Scientist: Which surface does this nanobody cover on its target, the sporulation protein YabP from unclassified Eubacteriales?

The target sequence, possibly a single domain, is MVVNEKREAAVKHNISMDNRQRFSASGIVEVISFEESVIIIDTKQGVLVIKGKNLHIDKLNLETSEIELNGQIDSLTYNSNPKRKTKGFIKSLFK

The starting binder is EVQLVESGGGVVQPGGSLRLSCVASRIDFSRSNMAWYRQTPGNQRDWLATILSTGKTFYADSVKGRFTVSRDNAKNTVYLQMNSLRPEDTALYYCRDNTYGYWGQGTLVTVSS

Structure prediction before any mutation:
């Protein structure tokens, strides 16, 4: 367990945002959904919903758990419990 | 029920090529982000490539330049073209629907002389 602590928590979940236009994050697990007005990302701290306009993913590397996106960012919202799988919640967003 | 079915695996010599296919059923494929992973015994699944519903692609550094992911929305199919295969590419290859969280059953690729 201790030996694998770095792999399990190898990358902390950090976010940064410049001028509500460029967003970068680490500690991501996958990109769940991508549309120009909403991007949904599974992170080690829960599902992150990013809403805006003209959103584009510029970089994605799931080996390093990193994402960069650009556009006009209106909101960043985390779904509830960071340790909870939210598969049902994600499906409901597409109804 | 939702199904993802991979095919195209097999035995190939080092330096060879294979094309994997993954056919999806009973999902809205045109709005799904799809990915390929692989797994060796005793290890976790390693991400290889993602193709977004828009067609934009991203690759693991270990396969960039050798593997190409593509999609055909009319056939509900995602592909993985694997070139310049190496023995370390031997694995069970899975497709995944990242949007809805479904996995295929996997197709085995063996690279050996």
């Amino acid at each position: 367990m201790v030996v694998n602590e770095k792999r399990e928590a190898a990358v902390k979940h950090n976010i940064s945002m410049d001028n509500r236009q460029r967003f970068s994050a680490s500690g991501i697990v996958e990109v769940i959904s991508f549309e120009e007005s909403v991007i949904i990302i599974d992170t080690k701290q829960g599902v992150l919903v990013i809403k805006g306009k003209n959103l584009h993913i510029d970089k994605l590397n799931l080996e390093t758990s990193e994402i960069e996106l650009n556009g006009q960012i209106d909101s960043l919202t985390y779904n509830s419990n960071p340790k909870r799988k939210t598969k049902g919640f994600i499906k409901s967003l597409f109804k | 029920e939702v199904q993802l079915v991979e095919s195209g695996g097999g035995v190939v010599q080092p330096g060879g090529s294979l094309r994997l296919s993954c056919v999806a059923s009973r999902i809205d494929f045109s709005r799904s982000n799809m990915a390929w992973y692989r797994q060796t015994p005793g290890n976790q699944r390693d991400w290889l490539a993602t193709i977004l519903s828009t067609g934009k692609t991203f690759y693991a550094d270990s396969v960039k330049g050798r593997f190409t992911v593509s999609r055909d929305n009319a056939k509900n199919t995602v592909y993985l073209q694997m070139n310049s295969l190496r023995p370390e590419d031997t694995a069970l290859y899975y497709c995944r629907d990242n949007t809805y969280g479904y996995w295929g059953q996997g197709t085995l690729v063996t690279v050996s002389s």

Colleague: It covers strand residues around the target's E30 to E35 and I57 to N61, plus the adjoining loop, a surface that mixes hydrophobic side chains, glutamates and exposed backbone. Numbering runs sequentially along each chain, without an antibody scheme. Every structure and outcome here is computed, and none is measured. Each mutant is built on and compared with the reference, the best design so far.

Scientist: What does T50N do in the binder's CDR2?

Colleague: It ranks far lower. T50 rests against the target's L60, whereas the mutant has no reliable predicted binding mode. A longer, more polar amide may fit poorly beside that leucine.

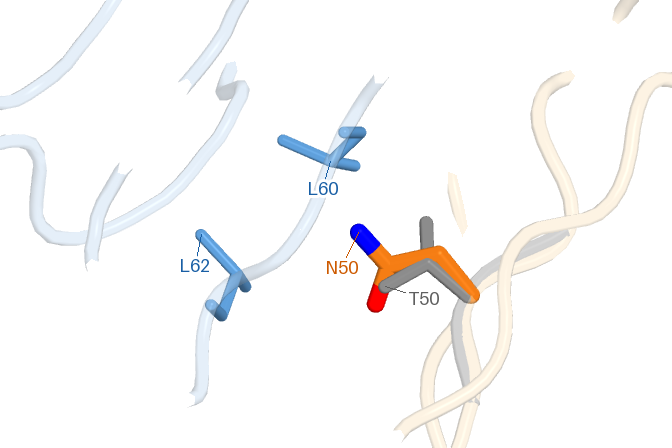
T50N overlaid on the earlier pose near target L60 and L62, with the old side chain gray, the new one orange and target residues blue. Each close-up shows one of several predicted models, with close polar atoms joined by dashes; the text goes by what most predictions agree on, which may be fewer bonds.

Scientist: What about R31K, T50V, F58Y and T99V, spread over the CDRs?

Colleague: The calculation strongly disfavors them. In the reference, R31 pairs with the target's E35, T50 and F58 lie against the strand carrying its L60, and T99 hydrogen-bonds to its I32 backbone. Valine lacks threonine's hydroxyl, but with the mutant's placement uncertain, no single mutation can be blamed.

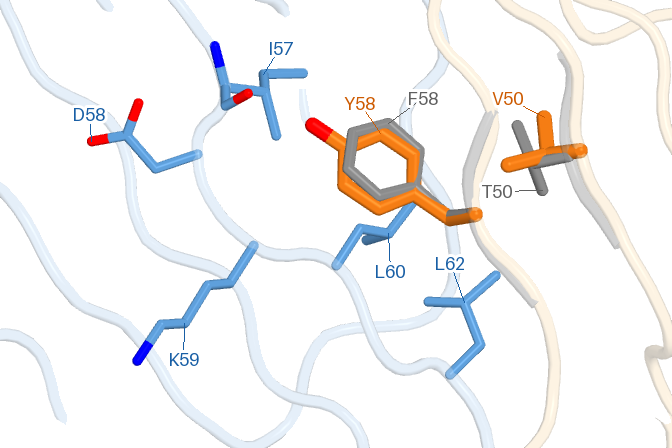
F58Y and T50V overlaid on the earlier pose, with target I57 to L60 and L62.

Scientist: And R31M in CDR1, L52F in CDR2 and T99W in CDR3?

Colleague: Predicted affinity increases, making this the reference. F52 keeps leucine's contacts with the target's F34 and I57 and also reaches V31 and L60. W99 trades the backbone hydrogen bond for contact with the target's S33, I90 and F94. M31 gives up the salt bridge, and the binder's T50 and T54 lose their contacts. Added hydrophobic burial may outweigh those losses, though the mutations' shares are unknown.

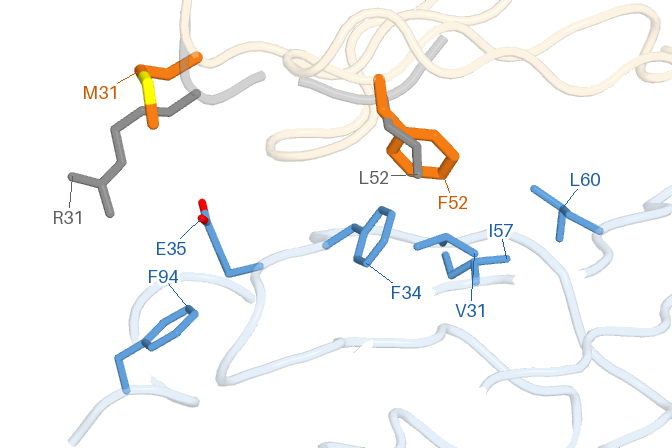
L52F and R31M with target V31, F34, E35, I57, L60 and F94.

Scientist: How does K56W fare with N98A, Y100N and Y102I in CDR3?

Colleague: That mutant is expected to be a much weaker binder, with no dependable fit. In the reference, K56 and N98 hydrogen-bond to the target's backbone at I57 and V31, while both tyrosines lie near its K87. Disturbing those backbone bonds could be the cost.

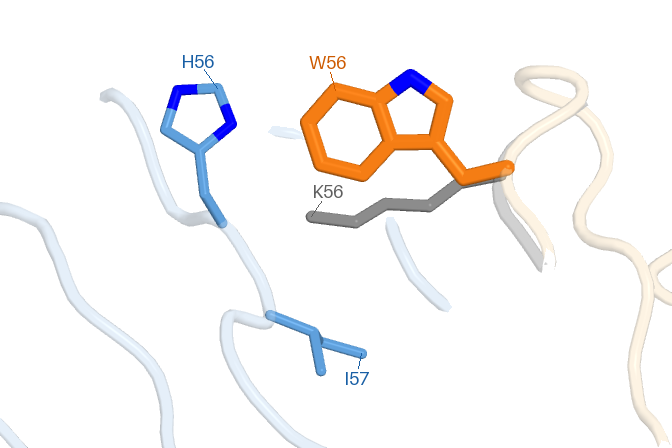
K56W overlaid on the earlier pose beside target H56 and I57.

Scientist: Suppose the binder takes N33S, F58L and N98Y, one in each CDR.

Colleague: It ranks far lower, and its position is unresolved. N33 only grazes the target, but F58 spans the target's I57 to L60, and N98 sits against its E30 while bonding to V31. Leucine offers less surface than the ring, and tyrosine may crowd the asparagine's site.

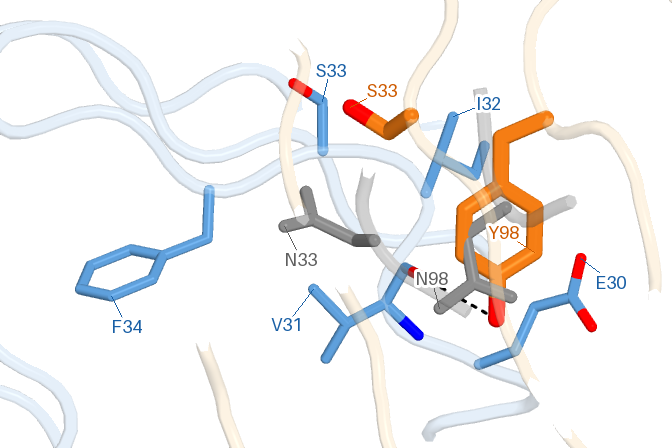
N98Y and N33S with target E30 to F34.

Scientist: What happens with M31R alone?

Colleague: The calculation favors it, and it becomes the reference. Methionine merely brushes the target's E35, whereas arginine restores the salt bridge from CDR1. A positive charge evidently suits this acidic spot.

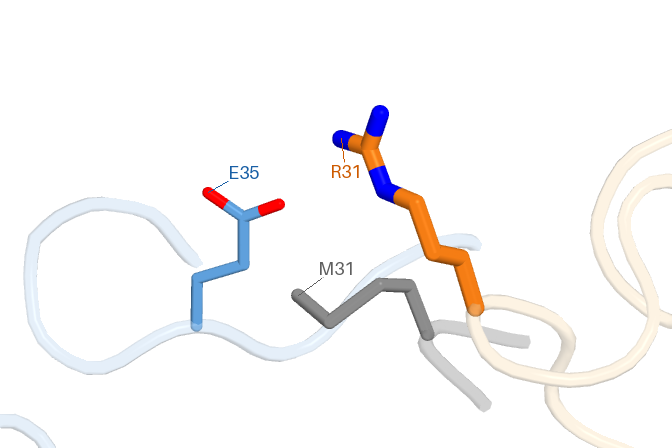
M31R beside target E35.

Scientist: What of F52Y and F58L in CDR2, with N98Y and Y100N in CDR3?

Colleague: Predicted affinity drops sharply, and no convincing complex emerges. The mutations bring a hydroxyl to F52's hydrophobic site, shrink F58 and remove the amide of N98, a residue bonded to the target's V31 backbone. Y100 has only glancing contacts to lose. The effects cannot be separated.

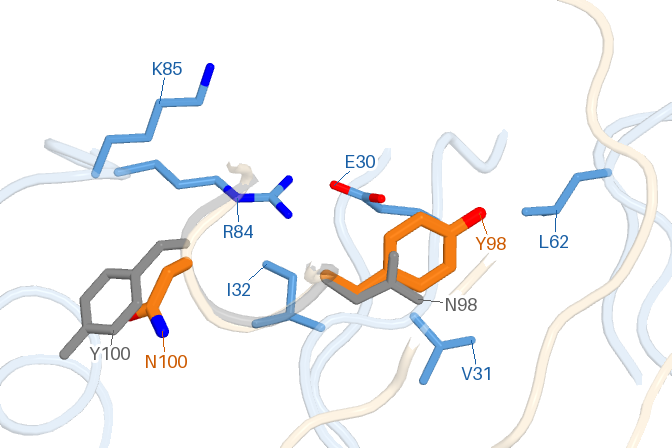
N98Y and Y100N overlaid on the earlier pose, with target E30 to I32, L62, R84 and K85.

Scientist: And R96N, W99L, Y100W and G101W, all in CDR3?

Colleague: They are heavily disfavored. N96 loses arginine's salt bridge to the target's E30, and L99 makes only light contact where tryptophan met the target's S33 and I90. W100 finds the target's E5 and K6, and W101 its K85 to K87 and I90. The binder's Y37 and N98 now hydrogen-bond to E30, but these gains apparently fail to compensate.

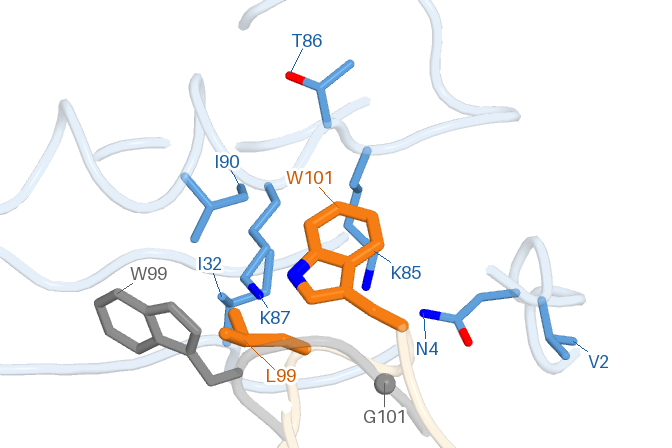
W99L and G101W with target V2, N4, I32, K85 to K87 and I90.

Scientist: What does W99T do by itself?

Colleague: It ranks lower. Threonine regains the hydrogen bond to the target's I32 backbone but forfeits the ring's contacts with S33 and I90, and the binder's F58 loses touch with the target's D58. In this setting, the larger surface seems worth more than the bond.

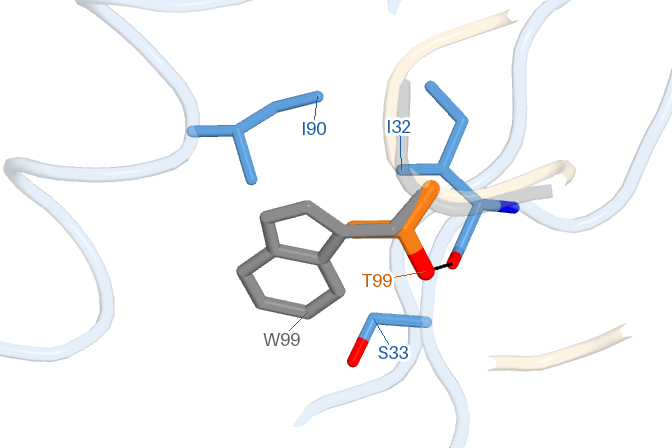
W99T with target I32, S33 and I90.

Scientist: And W99T together with F58L and N98Y?

Colleague: A much weaker binder is expected, and it cannot be placed reliably. Beyond W99's contacts, this puts at risk F58's cover of the target's I57 to L60 and N98's bond to its V31. F58L and N98Y keep appearing together, so either could be responsible.

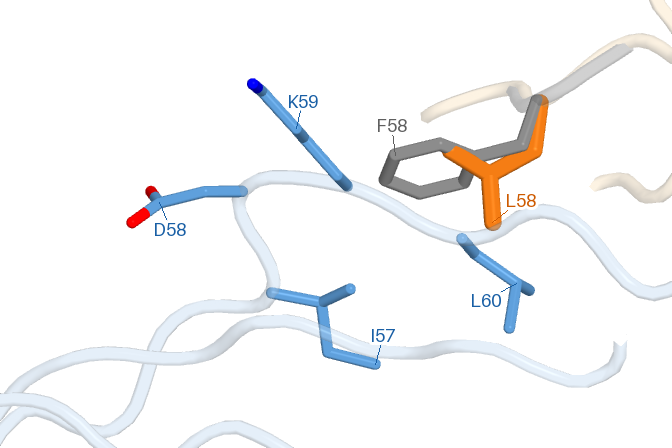
F58L overlaid on the earlier pose beside target I57 to L60.

Scientist: How about just F58Y in CDR2?

Colleague: Predicted affinity decreases. Tyrosine keeps contact with the target's I57 and L60 but loses D58 and K59. It hydrogen-bonds to the target's I57 backbone while the binder's K56 stops doing so, which suggests the hydroxyl merely displaces an existing partner.

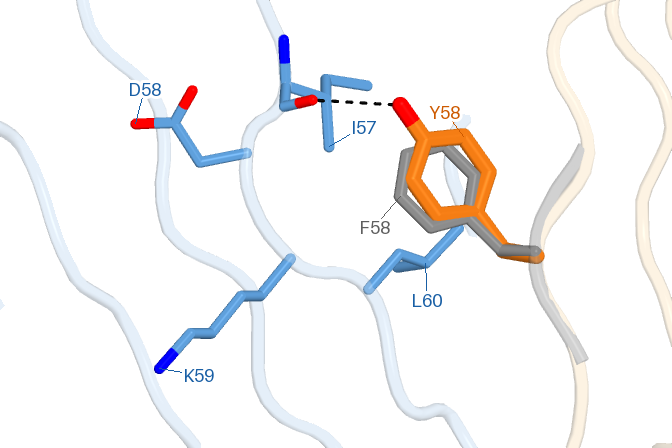
F58Y beside target I57 to L60.

Scientist: What comes of N33V, T54P, W99T and G101H, across the CDRs?

Colleague: This mutant ranks higher and becomes the reference. V33 swaps a hydrogen bond to the target's I32 backbone for close contact with I32 and S33. T99 bonds to that backbone instead, and H101 settles against I32, which glycine did not reach. Position 54 has no consistent contact before or after. The binder moves, bringing T50 back to the target's L60. Since W99T alone is disfavored, the gain presumably depends on its companions.

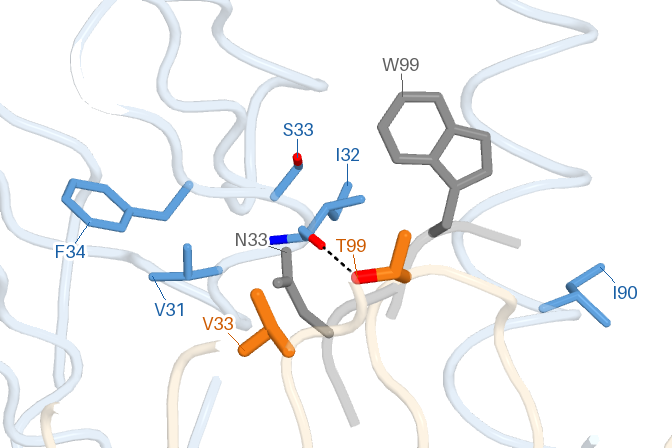
W99T and N33V with target V31 to F34 and I90.

Scientist: Does Y102W in CDR3 change anything?

Colleague: It ranks about level, so the reference stays. Tyrosine has no lasting contact, and tryptophan only skims the target's K87, although the binder repositions. This position looks peripheral.

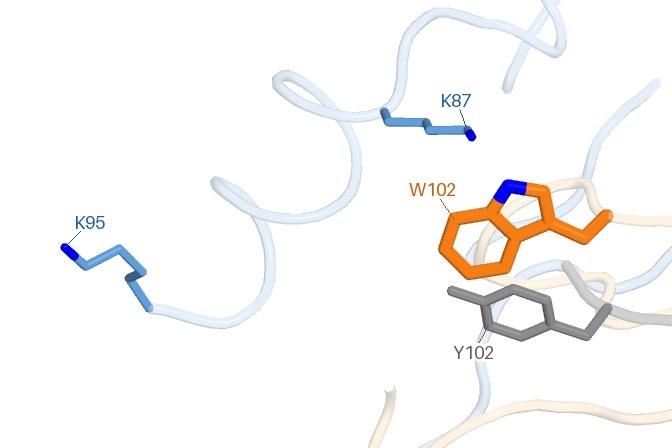
Y102W with target K87 and K95.

Scientist: What if V33N restores the CDR1 asparagine?

Colleague: Predicted affinity falls steeply. Asparagine recovers its bond to the target's I32 backbone in place of valine's snug contact with I32 and S33. The binder's H101 gains a bond to the target's E30, but N98 loses its bond to V31. This isolates valine's value here, probably as a nonpolar neighbor for the isoleucine.

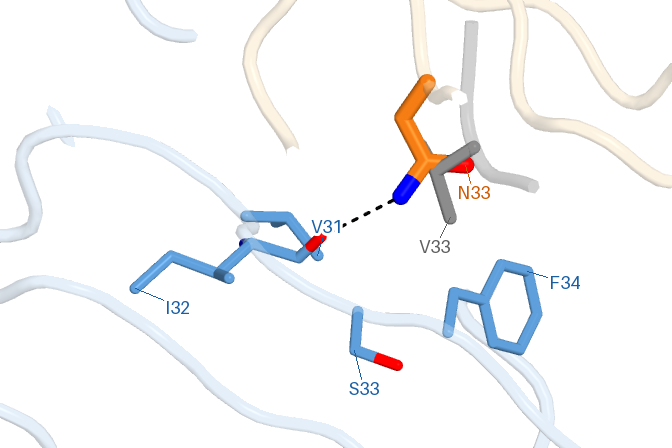
V33N with target V31 to F34.

Scientist: And N98L alone, in CDR3?

Colleague: It is strongly disfavored, leaving no trustworthy binding mode. N98 lies against the target's E30 and hydrogen-bonds to its V31 backbone. Leucine is similar in size but has no polar group, so the amide probably matters. That fits the low ranks of the mutants with alanine or tyrosine here.

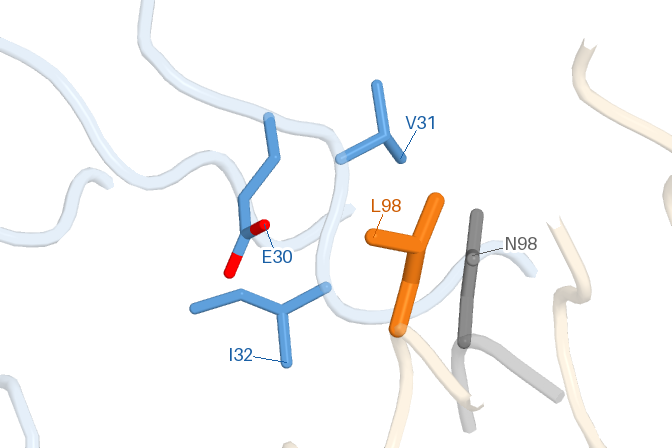
N98L with target E30 to I32.

Scientist: What about F52W and F58P in CDR2, plus N98M?

Colleague: They rank far lower, with the complex left undefined. Tryptophan may overfill F52's site among the target's V31, F34, I57 and L60, and proline may distort the backbone where F58 covers the target's strand. Losing N98's amide could also suffice.

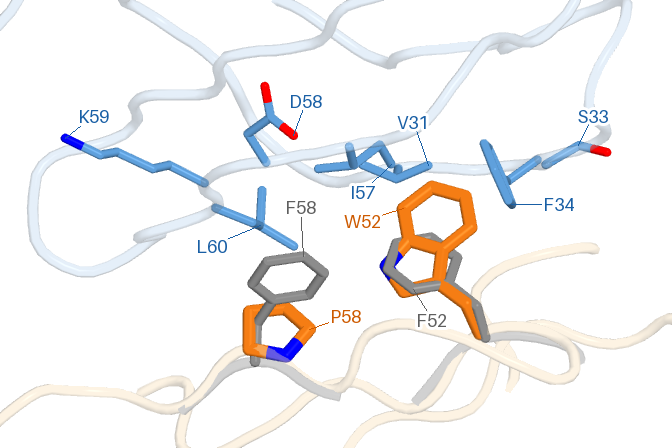
F52W and F58P overlaid on the earlier pose, with target V31, S33, F34 and I57 to L60.

Scientist: How does F52L fare on its own?

Colleague: It is expected to be a stronger binder and becomes the reference. Leucine retains the target's F34 and I57 but gives up V31 and L60, and the binder's F58 loses the target's D58. Meanwhile the binder's S53 gains a hydrogen bond to the target's F34 backbone. The smaller side chain may let CDR2 sit closer.

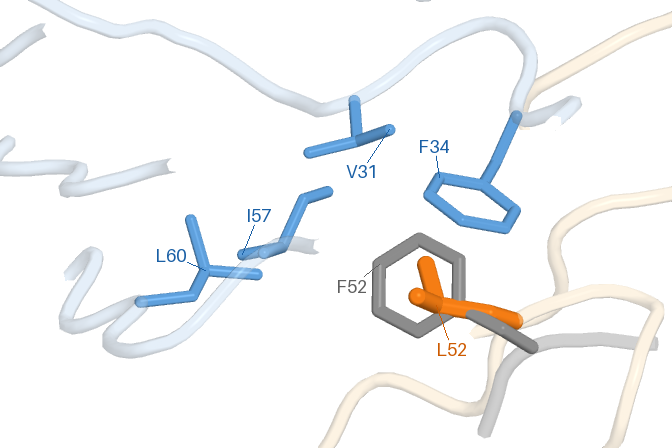
F52L with target V31, F34, I57 and L60.

Scientist: And R31G, F58L, R96P and T99R, across the CDRs?

Colleague: Predicted affinity decreases greatly, and no clear placement remains. The mutations remove the arginines paired with the target's E35 and E30, the ring over its I57, K59 and L60, and the threonine bonded to its I32. Any of these could contribute.

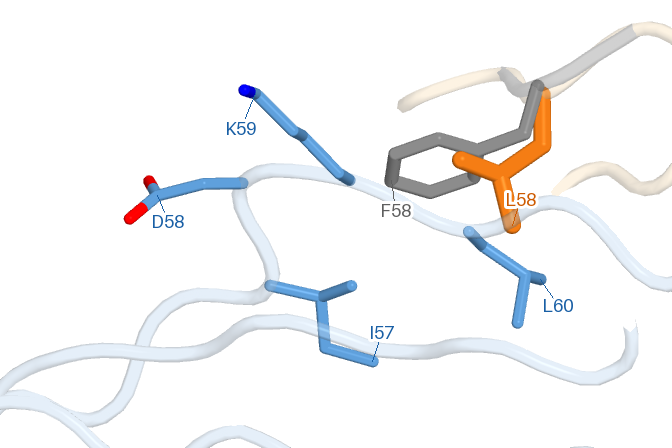
F58L overlaid on the earlier pose with target I57 to L60.

Scientist: Which design comes out best overall?

Colleague: The F52L mutant, which differs from the start only by N33V, T54P and G101H. It ranks far above the start, with a confidently predicted interface in which P54 now meets the target's F34.

Its sequence is EVQLVESGGGVVQPGGSLRLSCVASRIDFSRSVMAWYRQTPGNQRDWLATILSPGKTFYADSVKGRFTVSRDNAKNTVYLQMNSLRPEDTALYYCRDNTYHYWGQGTLVTVSS

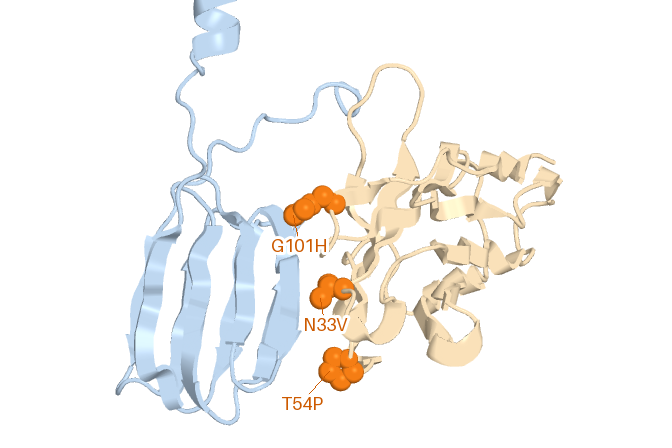
The final complex, with the target pale blue, the binder pale orange and side chains that differ from the start as orange spheres.

Scientist: So what does this target want from a binder?

Colleague: The predictions favor arginines at binder positions 31 and 96, facing the target's E35 and E30, though only position 31 is tested alone. They favor close nonpolar contact: V33 against the target's I32, L52 against F34 and I57, and F58 along I57 to L60, beside the small T50. The target's exposed backbone takes hydrogen bonds from the binder's S53, K56, N98 and T99, with N98 especially sensitive. The framework's W47 covers the target's N61 and L62.

The calculation disfavors asparagine at binder position 50, a hydroxyl on the ring at 58 and loss of the amide at 98. In the final setting, it also prefers valine to asparagine at 33 and leucine to phenylalanine at 52, so neither an extra hydrogen bond nor extra bulk is automatically a gain.